Target, a Fido domain-containing protein from Hymenobacter: MTWTEIERLTELVQELPPVRQQSSQQLSQVMVSAHSTMIEGSRVTVLEAMDFLLGEAPVLGPGKPLEGYDMLGDHARALDLALERADARQLPGPAFLRELAAAVMRSTGRLTNTALGTVDPTQGDLRRNNVFIVGASSFPNAQKVPALVAALVGELRERMPAAATLREQLELAFEAHQRLVSIHPFNDGNGRTSRLLMNYVQRYYGQPLTIVFREDRQAYFEALEQSRVAEDLAVFMDFMRGQHRKSLTYQLSASVPRI

Starting design, a 91-residue minibinder: MDEEEEYEEFFEIVDDDNPLPVFKALRRYARGDDDDESLEEFLKRLSDETIENLLTIIEFQLLAVEDEEDRKELLRIYRKLKKYYYRRKRR

Folding the sequences together gives this model.
């Protein structure tokens, strides 16, 4: 039933006149970056993000200096990179996840010295240290991270050409997100990078992008943790299906004639 | 024109996941068909964040609108929603 509704909403978005499809995609991209960075603590609202990203001269929110927009600006450029690769039908190469992570951390990344060497987030370096999040299950040992990342990339290269249906394509995108964030391969930027990977996979098939909405952040984190603990994607898949439905209704709202 | 309006397929209880019925209500308000109380009944069910999302959508539409009557409708909707949002946010 829910997949039938998503299929219908997708058809409605795809049946829009080309100029409205372009407008809807542009709005969708602003919302993706604004919500993704707000989930990570950015104070820049969706309205301020629209003014900043789409204005001829950036207009800053009250009490928010230009430096406060660094995360948003980096995310928007990282999204452009991801969507360009998807539009070119390029499968992820060995460096792709690190390229996304580097873009996300370009303005905010800081060197971390570890016993096993320096990690530079602006280069997309994989973590060399173990990471613990209070109240969450543990992440893989740092020594395993390179192999896990390579395996994920290899699986995407094999499975992306084979996913034929809307459901298969979206479930692969949601799985890619959950797999990457569960590996937690970077010291910072894992959430943003994982959402960008999901958006890349979606755009590869010409599917509308899923926005993870800031107002749903608590449910998002709960679904991620529950799926990791249970080693079962069902909870996360259900949540993300709902986010995709919500994303489609917002895209259609932007394209309704005569508001 | 389709006998069925775009909104009818998605006409559901107004909530954060489906704001489409709110745009129908906003349009009726802008045309003078509904009053403030009718619109605000719809809006009270939405989170502040959802209203921010809606305001963003309307600003985007204002950038693209060419017809002067459509622009006037959008501006009426935008001003009403923005005033409601900031009044509610102060509570």
């Amino acid at each position: 039933m829910t997949w039938t509704e998503i299929e219908r909403l997708t058809e409605l978005v795809q049946e829009l006149p080309p100029v409205r499809q372009q407008s809807s995609q542009q709005l969708s991209q602003v919302m993706v970056s604004a919500h993704s960075t707000m989930i990570e603590g950015s104070r820049v609202t969706v309205l301020e993000a629209m003014d900043f990203l789409l204005g001829e001269a950036p207009v800053l929110g009250p009490g928010k200096p230009l430096e406060g927009y660094d995360m948003l600006g980096d995310h928007a450029r990282a999204l452009d990179l991801a969507l360009e690769r998807a539009d070119a039908r390029q499968l992820p190469g060995p460096a792709f996840l690190r390229e996304l992570a580097a873009a996300v951390m370009r303005s905010t990344g800081r060197l971390t010295n570890t016993a096993l060497g320096t990690v530079d987030p602006t280069q997309g370096d994989l973590r060399r240290n173990n990471v613990f999040i209070v109240g969450a299950s543990s992440f893989p040992n740092a020594q395993k991270v390179p192999a896990l990342v390579a395996a994920l990339v290899g699986e995407l290269r094999e499975r992306m050409p084979a996913a034929a249906t809307l459901r298969e394509q979206l479930e692969l995108a949601f799985e890619a997100h959950q797999r990457l964030v569960s590996i937690h391969p970077f010291n910072d930027g894992n959430g943003r990078t994982s959402r960008l990977l999901m958006n890349y996979v979606q755009r590869y098939y010409g599917q509308p992008l899923t926005i993870v909405f800031r107002e749903d952040r608590q449910a998002y984190f709960e679904a991620l943790e529950q799926s990791r603990v249970a080693e079962d994607l069902a909870v996360f898949m259900d949540f993300m299906r709902g986010q995709h439905r919500k994303s489609l209704t917002y895209q259609l709202s932007a394209s309704v004639p005569r508001i | 024109m389709d006998e069925e309006e775009e909104y009818e397929e998605f006409f559901e209880i107004v909530d954060d996941d489906n704001p489409l019925p709110v745009f129908k209500a906003l349009r009726r308000y802008a045309r003078g068909d509904d009053d403030d109380e009718s619109l605000e009944e719809f809006l009270k069910r939405l989170s502040d964040e959802t209203i921010e999302n809606l305001l963003t959508i309307i600003e985007f539409q204002l950038l693209a609108v060419e017809d002067e009557e459509d622009r006037k409708e959008l501006l009426r909707i935008y001003r009403k929603l923005k005033k409601y949002y900031y009044r509610r946010k102060r509570r």

The site combines a largely hydrophobic target surface (Leu27, Met31, Val46, Leu47, Met50, Leu54) with the C-terminal stretch from Thr249 to Ile259, and includes acidic Asp51 and Glu215. The binder's fourth helix supplies much of the starting contact. All structures and all verdicts on binding come from computation, not experiment. Below, swapped residues belong to the binder and the residues they touch to the target.

Trial 1 pairs p.Glu9Gln with p.Ile57His. Glu9 has no steady contact, while Ile57 rests against Leu27, Tyr250 and Ser253. The variant underperforms the starting design in silico and has no reliable binding pose. A polar ring may fit poorly in this mostly nonpolar spot, though the two swaps cannot be separated.

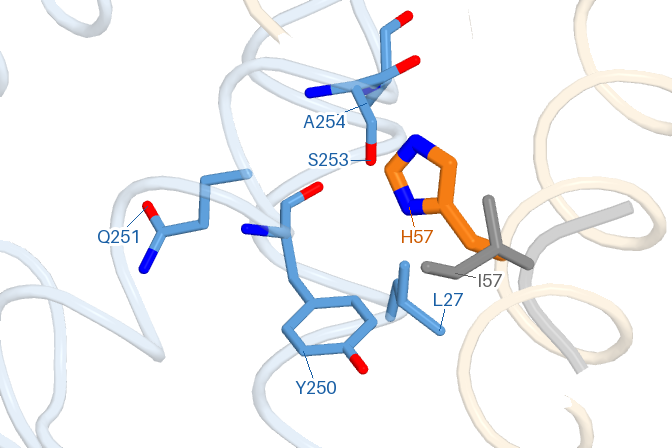
p.Ile57His near target Leu27, Tyr250 and Ser253, with the old side chain gray, the new one orange and target residues blue. In every panel, a dashed line is a polar contact in that particular model; only those that persist from model to model count as bonds in the text.

Trial 2 tries p.Phe60Ser and p.Asp70Tyr. Phe60 spans Ser23, Gln26, Leu27, Met50 and Leu54, and Asp70 forms a salt bridge with Arg258. The pair is predicted to destabilize the complex, leaving the pose uncertain. Serine cannot cover the ring's broad patch and tyrosine lacks the charge, so either could be responsible.

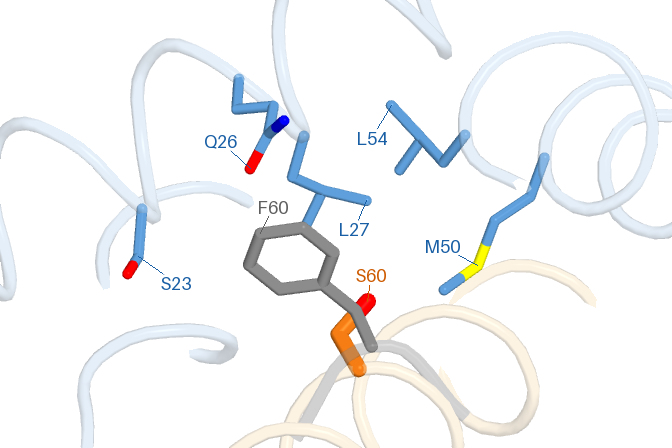
p.Phe60Ser, laid onto the earlier pose, among target Ser23, Gln26, Leu27, Met50 and Leu54.

Trial 3 combines p.Asp16Trp with p.Asp70Tyr. The backbone of Asp16 hydrogen-bonds to Tyr250, and Asp70 pairs with Arg258. This variant underperforms in silico, with no dependable pose. Losing the salt bridge is a plausible cause shared with trial 2, but tryptophan could also disturb the binder's loop.

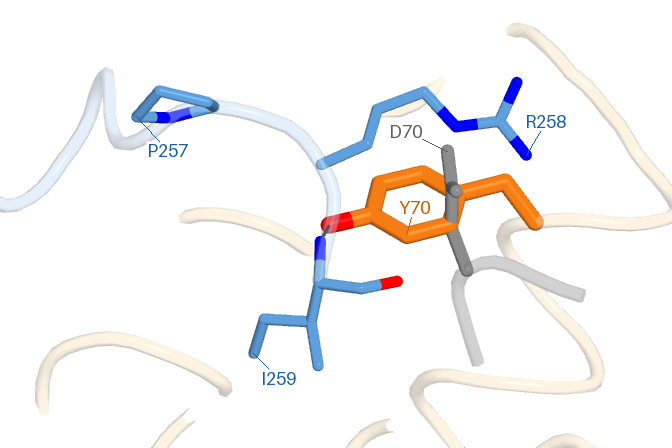
p.Asp70Tyr beside target Pro257, Arg258 and Ile259.

Trial 4 introduces p.Tyr7Trp and p.Glu59Lys. Tyr7 grazes Val256, and Glu59 lies on Met50, near the like charge of Asp51. Together the swaps are predicted to stabilize the complex, and the variant becomes the working design. Trp7 meets Arg8 and Leu9, while Lys59 lies along Leu47 and Met50 and forms a salt bridge with Asp51. Turning repulsion into attraction probably helps, as may the larger ring.

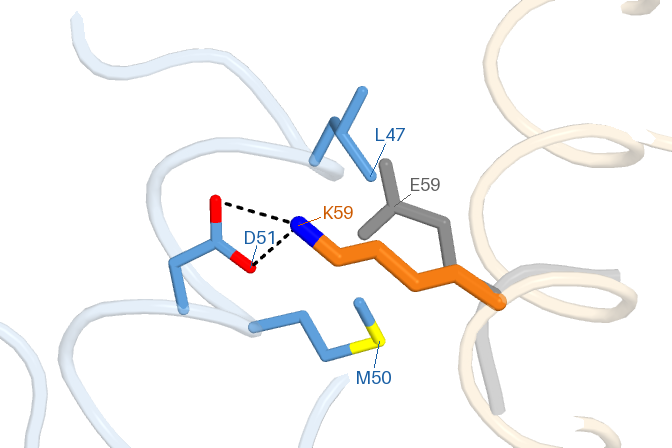
p.Glu59Lys with target Leu47, Met50 and Asp51.

Trial 5 makes p.Asp16Val and p.Asn53Glu. Asp16 has its backbone bond to Tyr250. Asn53 sits against Met31 and Tyr250 and hydrogen-bonds to His35 and Glu215. In silico the variant underperforms the working design, and its placement is unresolved. Glutamate cannot donate a hydrogen bond as the amide does and would probably repel Glu215, although the loop swap may contribute.

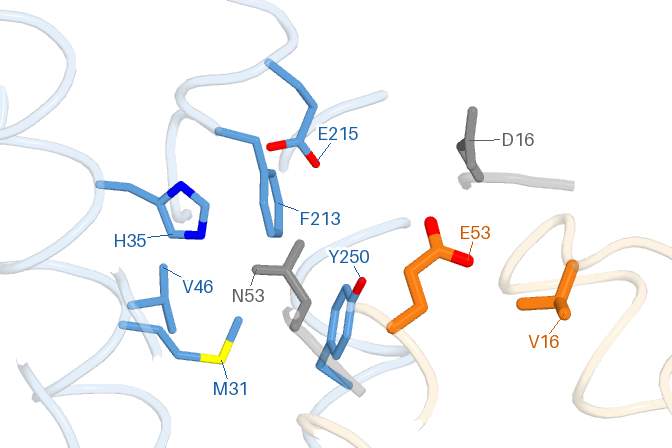
p.Asn53Glu and p.Asp16Val with target Met31, His35, Glu215 and Tyr250.

Trial 6 brings p.Arg27Val and p.Thr56Gly. Arg27 leans on Arg258, and Thr56 on Val46 and Met50. Predicted binding is about unchanged, so the working design stays. Val27 only brushes Ile259, and Gly56 hardly reaches Val46, Leu47 and Met50. The binder's Glu52, however, now touches Val46 and hydrogen-bonds to its backbone, perhaps offsetting the losses.

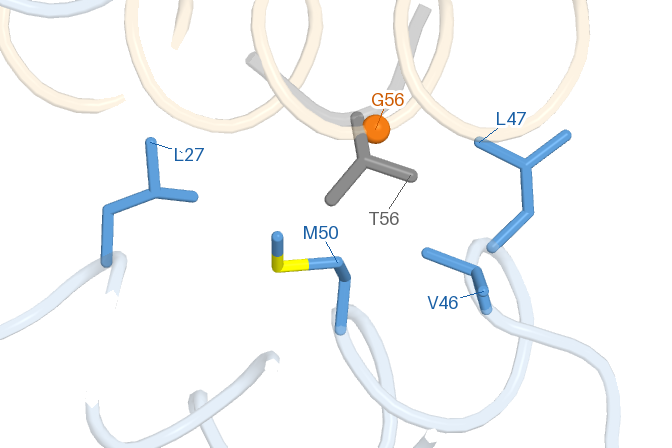
p.Thr56Gly facing target Leu27, Val46, Leu47 and Met50.

Trial 7 tests p.Leu20Val and p.Lys59Gln. Leu20 contacts Thr249, Leu252 and Ser253, while Lys59 lies over Leu47 and Met50 and pairs with Asp51. The swaps are predicted to destabilize the complex, and no trustworthy pose emerges. Neutral glutamine gives up the salt bridge and valine has less reach, and both may matter.

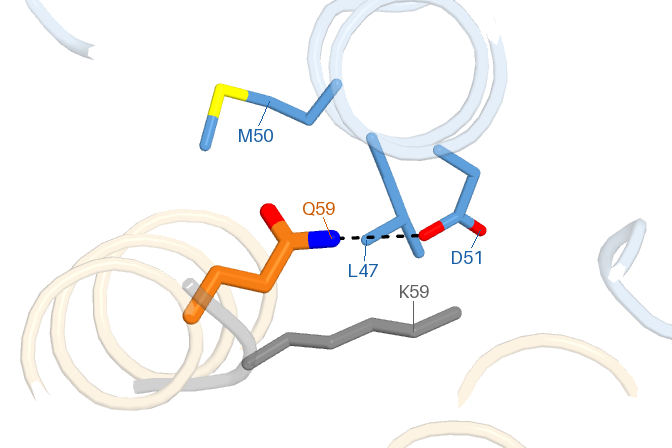
p.Lys59Gln near target Leu47, Met50 and Asp51.

Trial 8 applies p.Ile13Met and p.Leu63Lys. Ile13 has no lasting contact, and Leu63 only skims Leu54. The variant outperforms the working design in silico and replaces it. Met13 still has no steady partner, but Lys63 lies against Leu54 and forms a salt bridge with target Glu56. The binder's Arg27 also gains a hydrogen bond to the Pro257 backbone, and its Phe60 gains contact with Leu54. Lysine plausibly suits this edge by offering both a hydrocarbon stem and a positive tip.

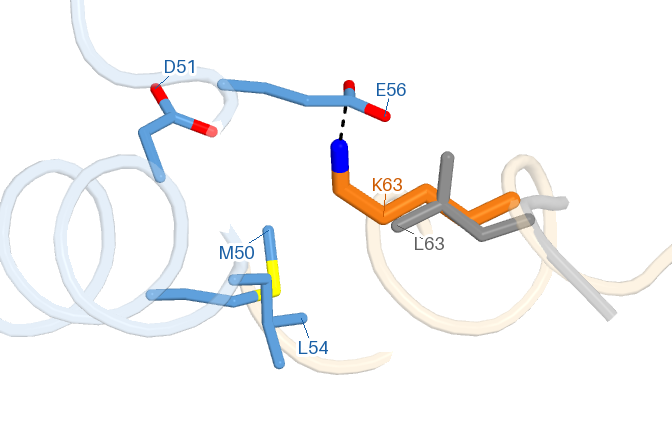
p.Leu63Lys with target Met50, Asp51, Leu54 and Glu56.

Trial 9 involves p.Leu20Met and p.Tyr78Phe. Leu20 now rests on Ser253, and Tyr78 just reaches Leu47. The result underperforms in silico. Met20 touches Val256 instead, Phe78 has no steady contact, and the binder's Arg27 loses its bond to Pro257. With trial 7, this hints that leucine's shape suits position 20, though neither trial isolates it.

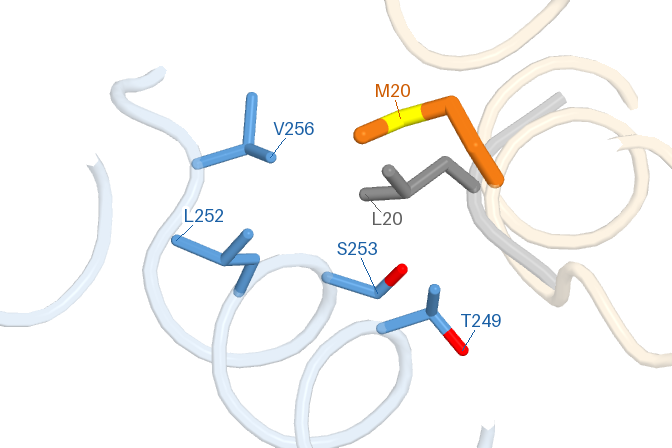
p.Leu20Met among target Thr249, Leu252, Ser253 and Val256.

Trial 10 couples p.Pro19Ala with p.Ile57Val. Pro19 touches Tyr250, and Ile57 contacts Leu27, Tyr250, Ser253 and Ala254. The combination is predicted to stabilize the complex and is carried forward. Ala19 has no steady contact, Val57 gives up only Leu27, and the pose shifts. The binder's Ile58 gains Ile259, its Leu74 gains Arg258, and its Gln61 hydrogen-bonds to the Val256 backbone. Meanwhile, binder Leu20, Arg27 and Phe60 lose their links to Ser253, Pro257 and Gln26, respectively. A smaller side chain or a freer loop may let the binder settle against the target's tail.

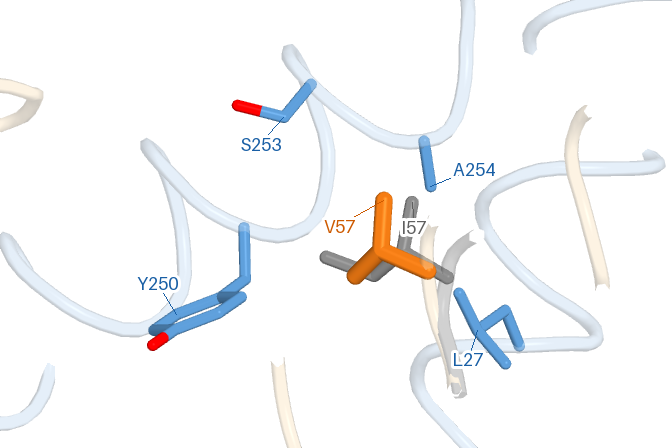
p.Ile57Val with target Leu27, Tyr250, Ser253 and Ala254.

Trial 11 makes p.Thr56Gly and p.Tyr86Glu. Thr56 now contacts Val46, Leu47 and Met50 and hydrogen-bonds to the Leu47 backbone, while Tyr86 has no steady partner. The variant underperforms in silico. Gly56 makes only glancing contacts, and Glu86 no steady ones. The binder's Lys59 loses Leu47, though its Leu55 gains that residue and its Phe60 regains Gln26. Glycine may cost more than in trial 6 because threonine now does more, but the accompanying swap also differs.

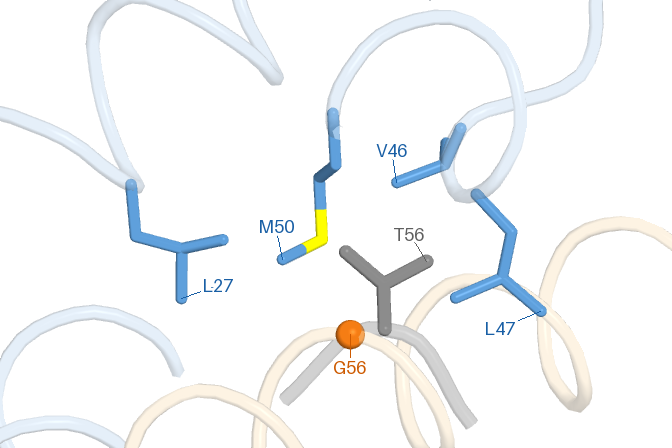
p.Thr56Gly opposite target Leu27, Val46, Leu47 and Met50.

Trial 12 joins p.Phe11Trp and p.Leu55Ile. Phe11 lightly touches Val256, as Leu55 does Leu47. Destabilization of the complex is predicted. Trp11 grazes Arg258, Ile55 sits more firmly on Leu47, and the binder's first helix gains contacts with Arg8 and Leu12. Yet binder Thr56 loses its contact and hydrogen bond with Leu47, and binder Ile58 loses Ile259. These central losses may outweigh the gains.

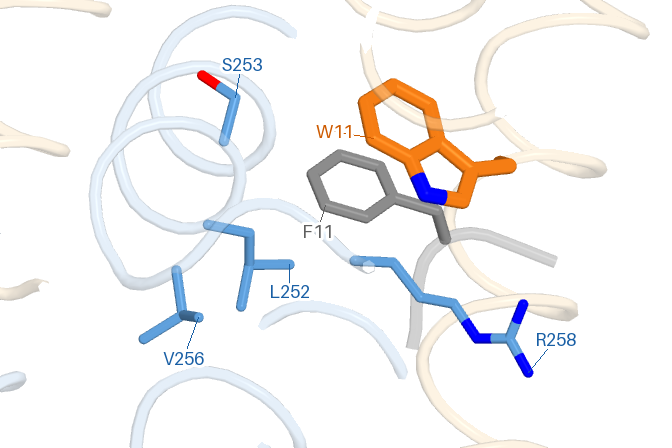
p.Phe11Trp near target Leu252, Ser253, Val256 and Arg258.

Trial 13 tries p.Glu52Arg and p.Leu74Met. Glu52 rests on Thr45, and Leu74 on Arg258 and Ile259. The variant underperforms by a wide margin in silico. Arg52 finds no steady partner and Met74 keeps only Arg258, while binder Leu20 loses Thr249 and binder Thr56 stops lying against Leu47. The binder seems to loosen on both sides of the site, though the contacts do not fully explain so large a drop.

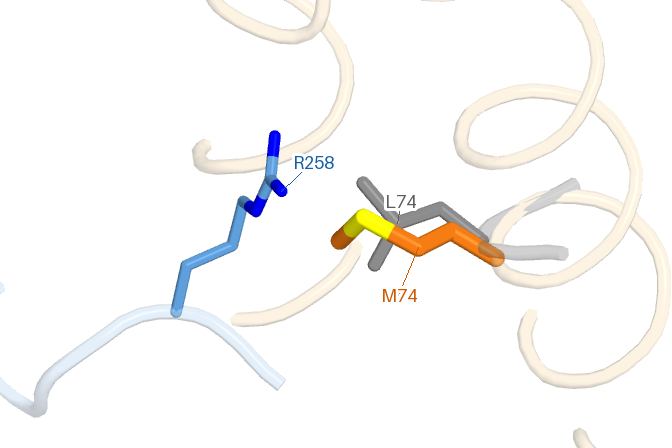
p.Leu74Met beside target Arg258, with the old binder laid onto the new pose.

Trial 14 combines p.Phe11Trp with p.Ile58Lys. Phe11 brushes Val256, and Ile58 lies against Ile259. The variant performs about level with the working design in silico and is not kept. Trp11 settles on Val256 and Ile259, and the first helix gains contacts with Arg8, Ser253 and Pro257. Lys58 only skims Ile259, which binder Arg27 loses. Gains and losses may cancel, and Trp11 seems tolerable in this setting.

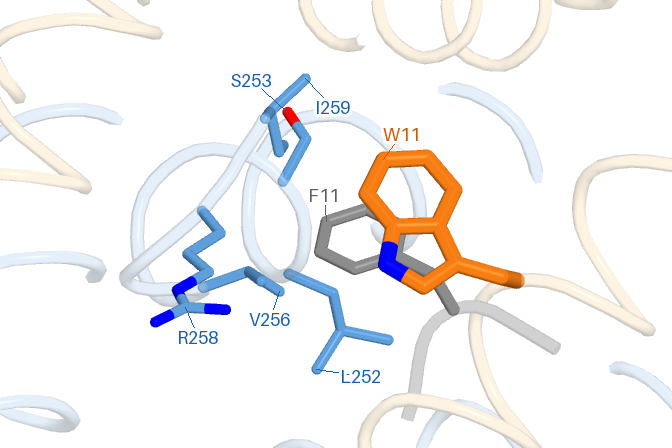
p.Phe11Trp with target Ser253, Val256, Arg258 and Ile259.

Trial 15 introduces p.Glu49Lys and p.Leu74Val. Glu49 lies against Glu215, and Leu74 against Arg258 and Ile259. The pair is predicted to destabilize the complex severely, and no credible pose remains. Lysine might be expected to suit Glu215, but the target's Arg214 and Lys246 are also nearby. Both large drops involve replacing Leu74, which suggests, without proving, that its fit matters.

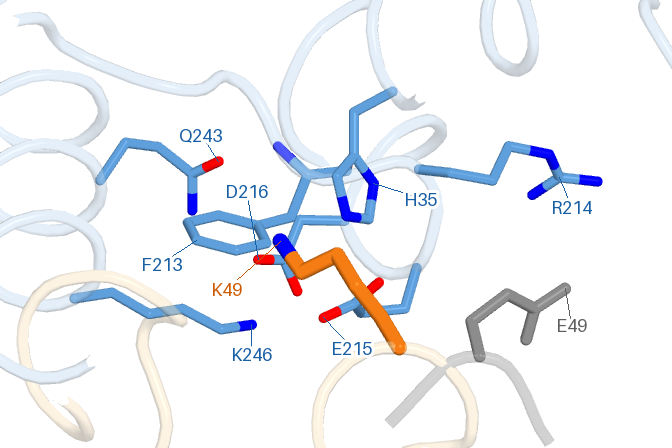
p.Glu49Lys, laid onto the earlier pose, near target His35, Arg214, Glu215, Asp216 and Lys246.

The best design overall comes from trial 10 and carries p.Tyr7Trp, p.Ile13Met, p.Pro19Ala, p.Ile57Val, p.Glu59Lys and p.Leu63Lys. It far outperforms the start in silico, with a confidently modelled interface. In that model, Trp7 lies on target Val256 and Ile259 and Met13 on target Arg8 and Leu12, while the Lys63 salt bridge is no longer seen.

Final design: MDEEEEWEEFFEMVDDDNALPVFKALRRYARGDDDDESLEEFLKRLSDETIENLLTVIKFQLKAVEDEEDRKELLRIYRKLKKYYYRRKRR

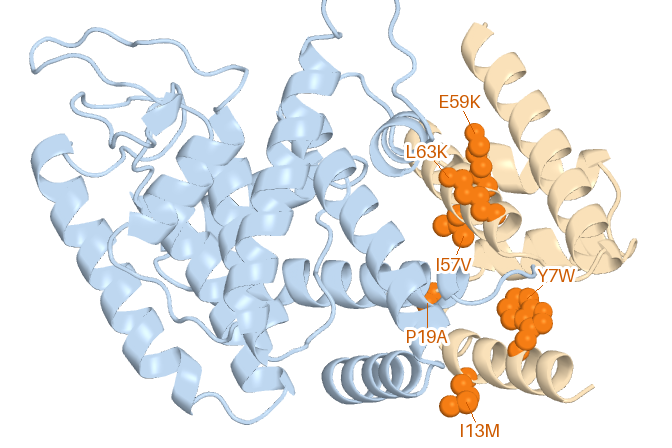
The final complex, with the target pale blue, the binder pale orange and side chains that differ from the start as orange spheres.

The predictions favor a binder whose fourth helix carries the interface, though paired swaps leave each position's share uncertain. That helix offers an amide at 53 for target His35 and Glu215, threonine at 56 for Leu47, and a compact hydrophobic residue at 57 for Tyr250. It also has lysine at 59 for Asp51, an aromatic ring at 60 over Leu27, Met50 and Leu54, and glutamine at 61 for the tail's backbone. Around it, the predictions favor leucine at binder positions 20 and 74, and aspartate at 70 facing target Arg258. They argue against acids at 53 or 59, polar replacements at 57 or 60, basic residues at 49 or 52, and peripheral gains that cost central contacts.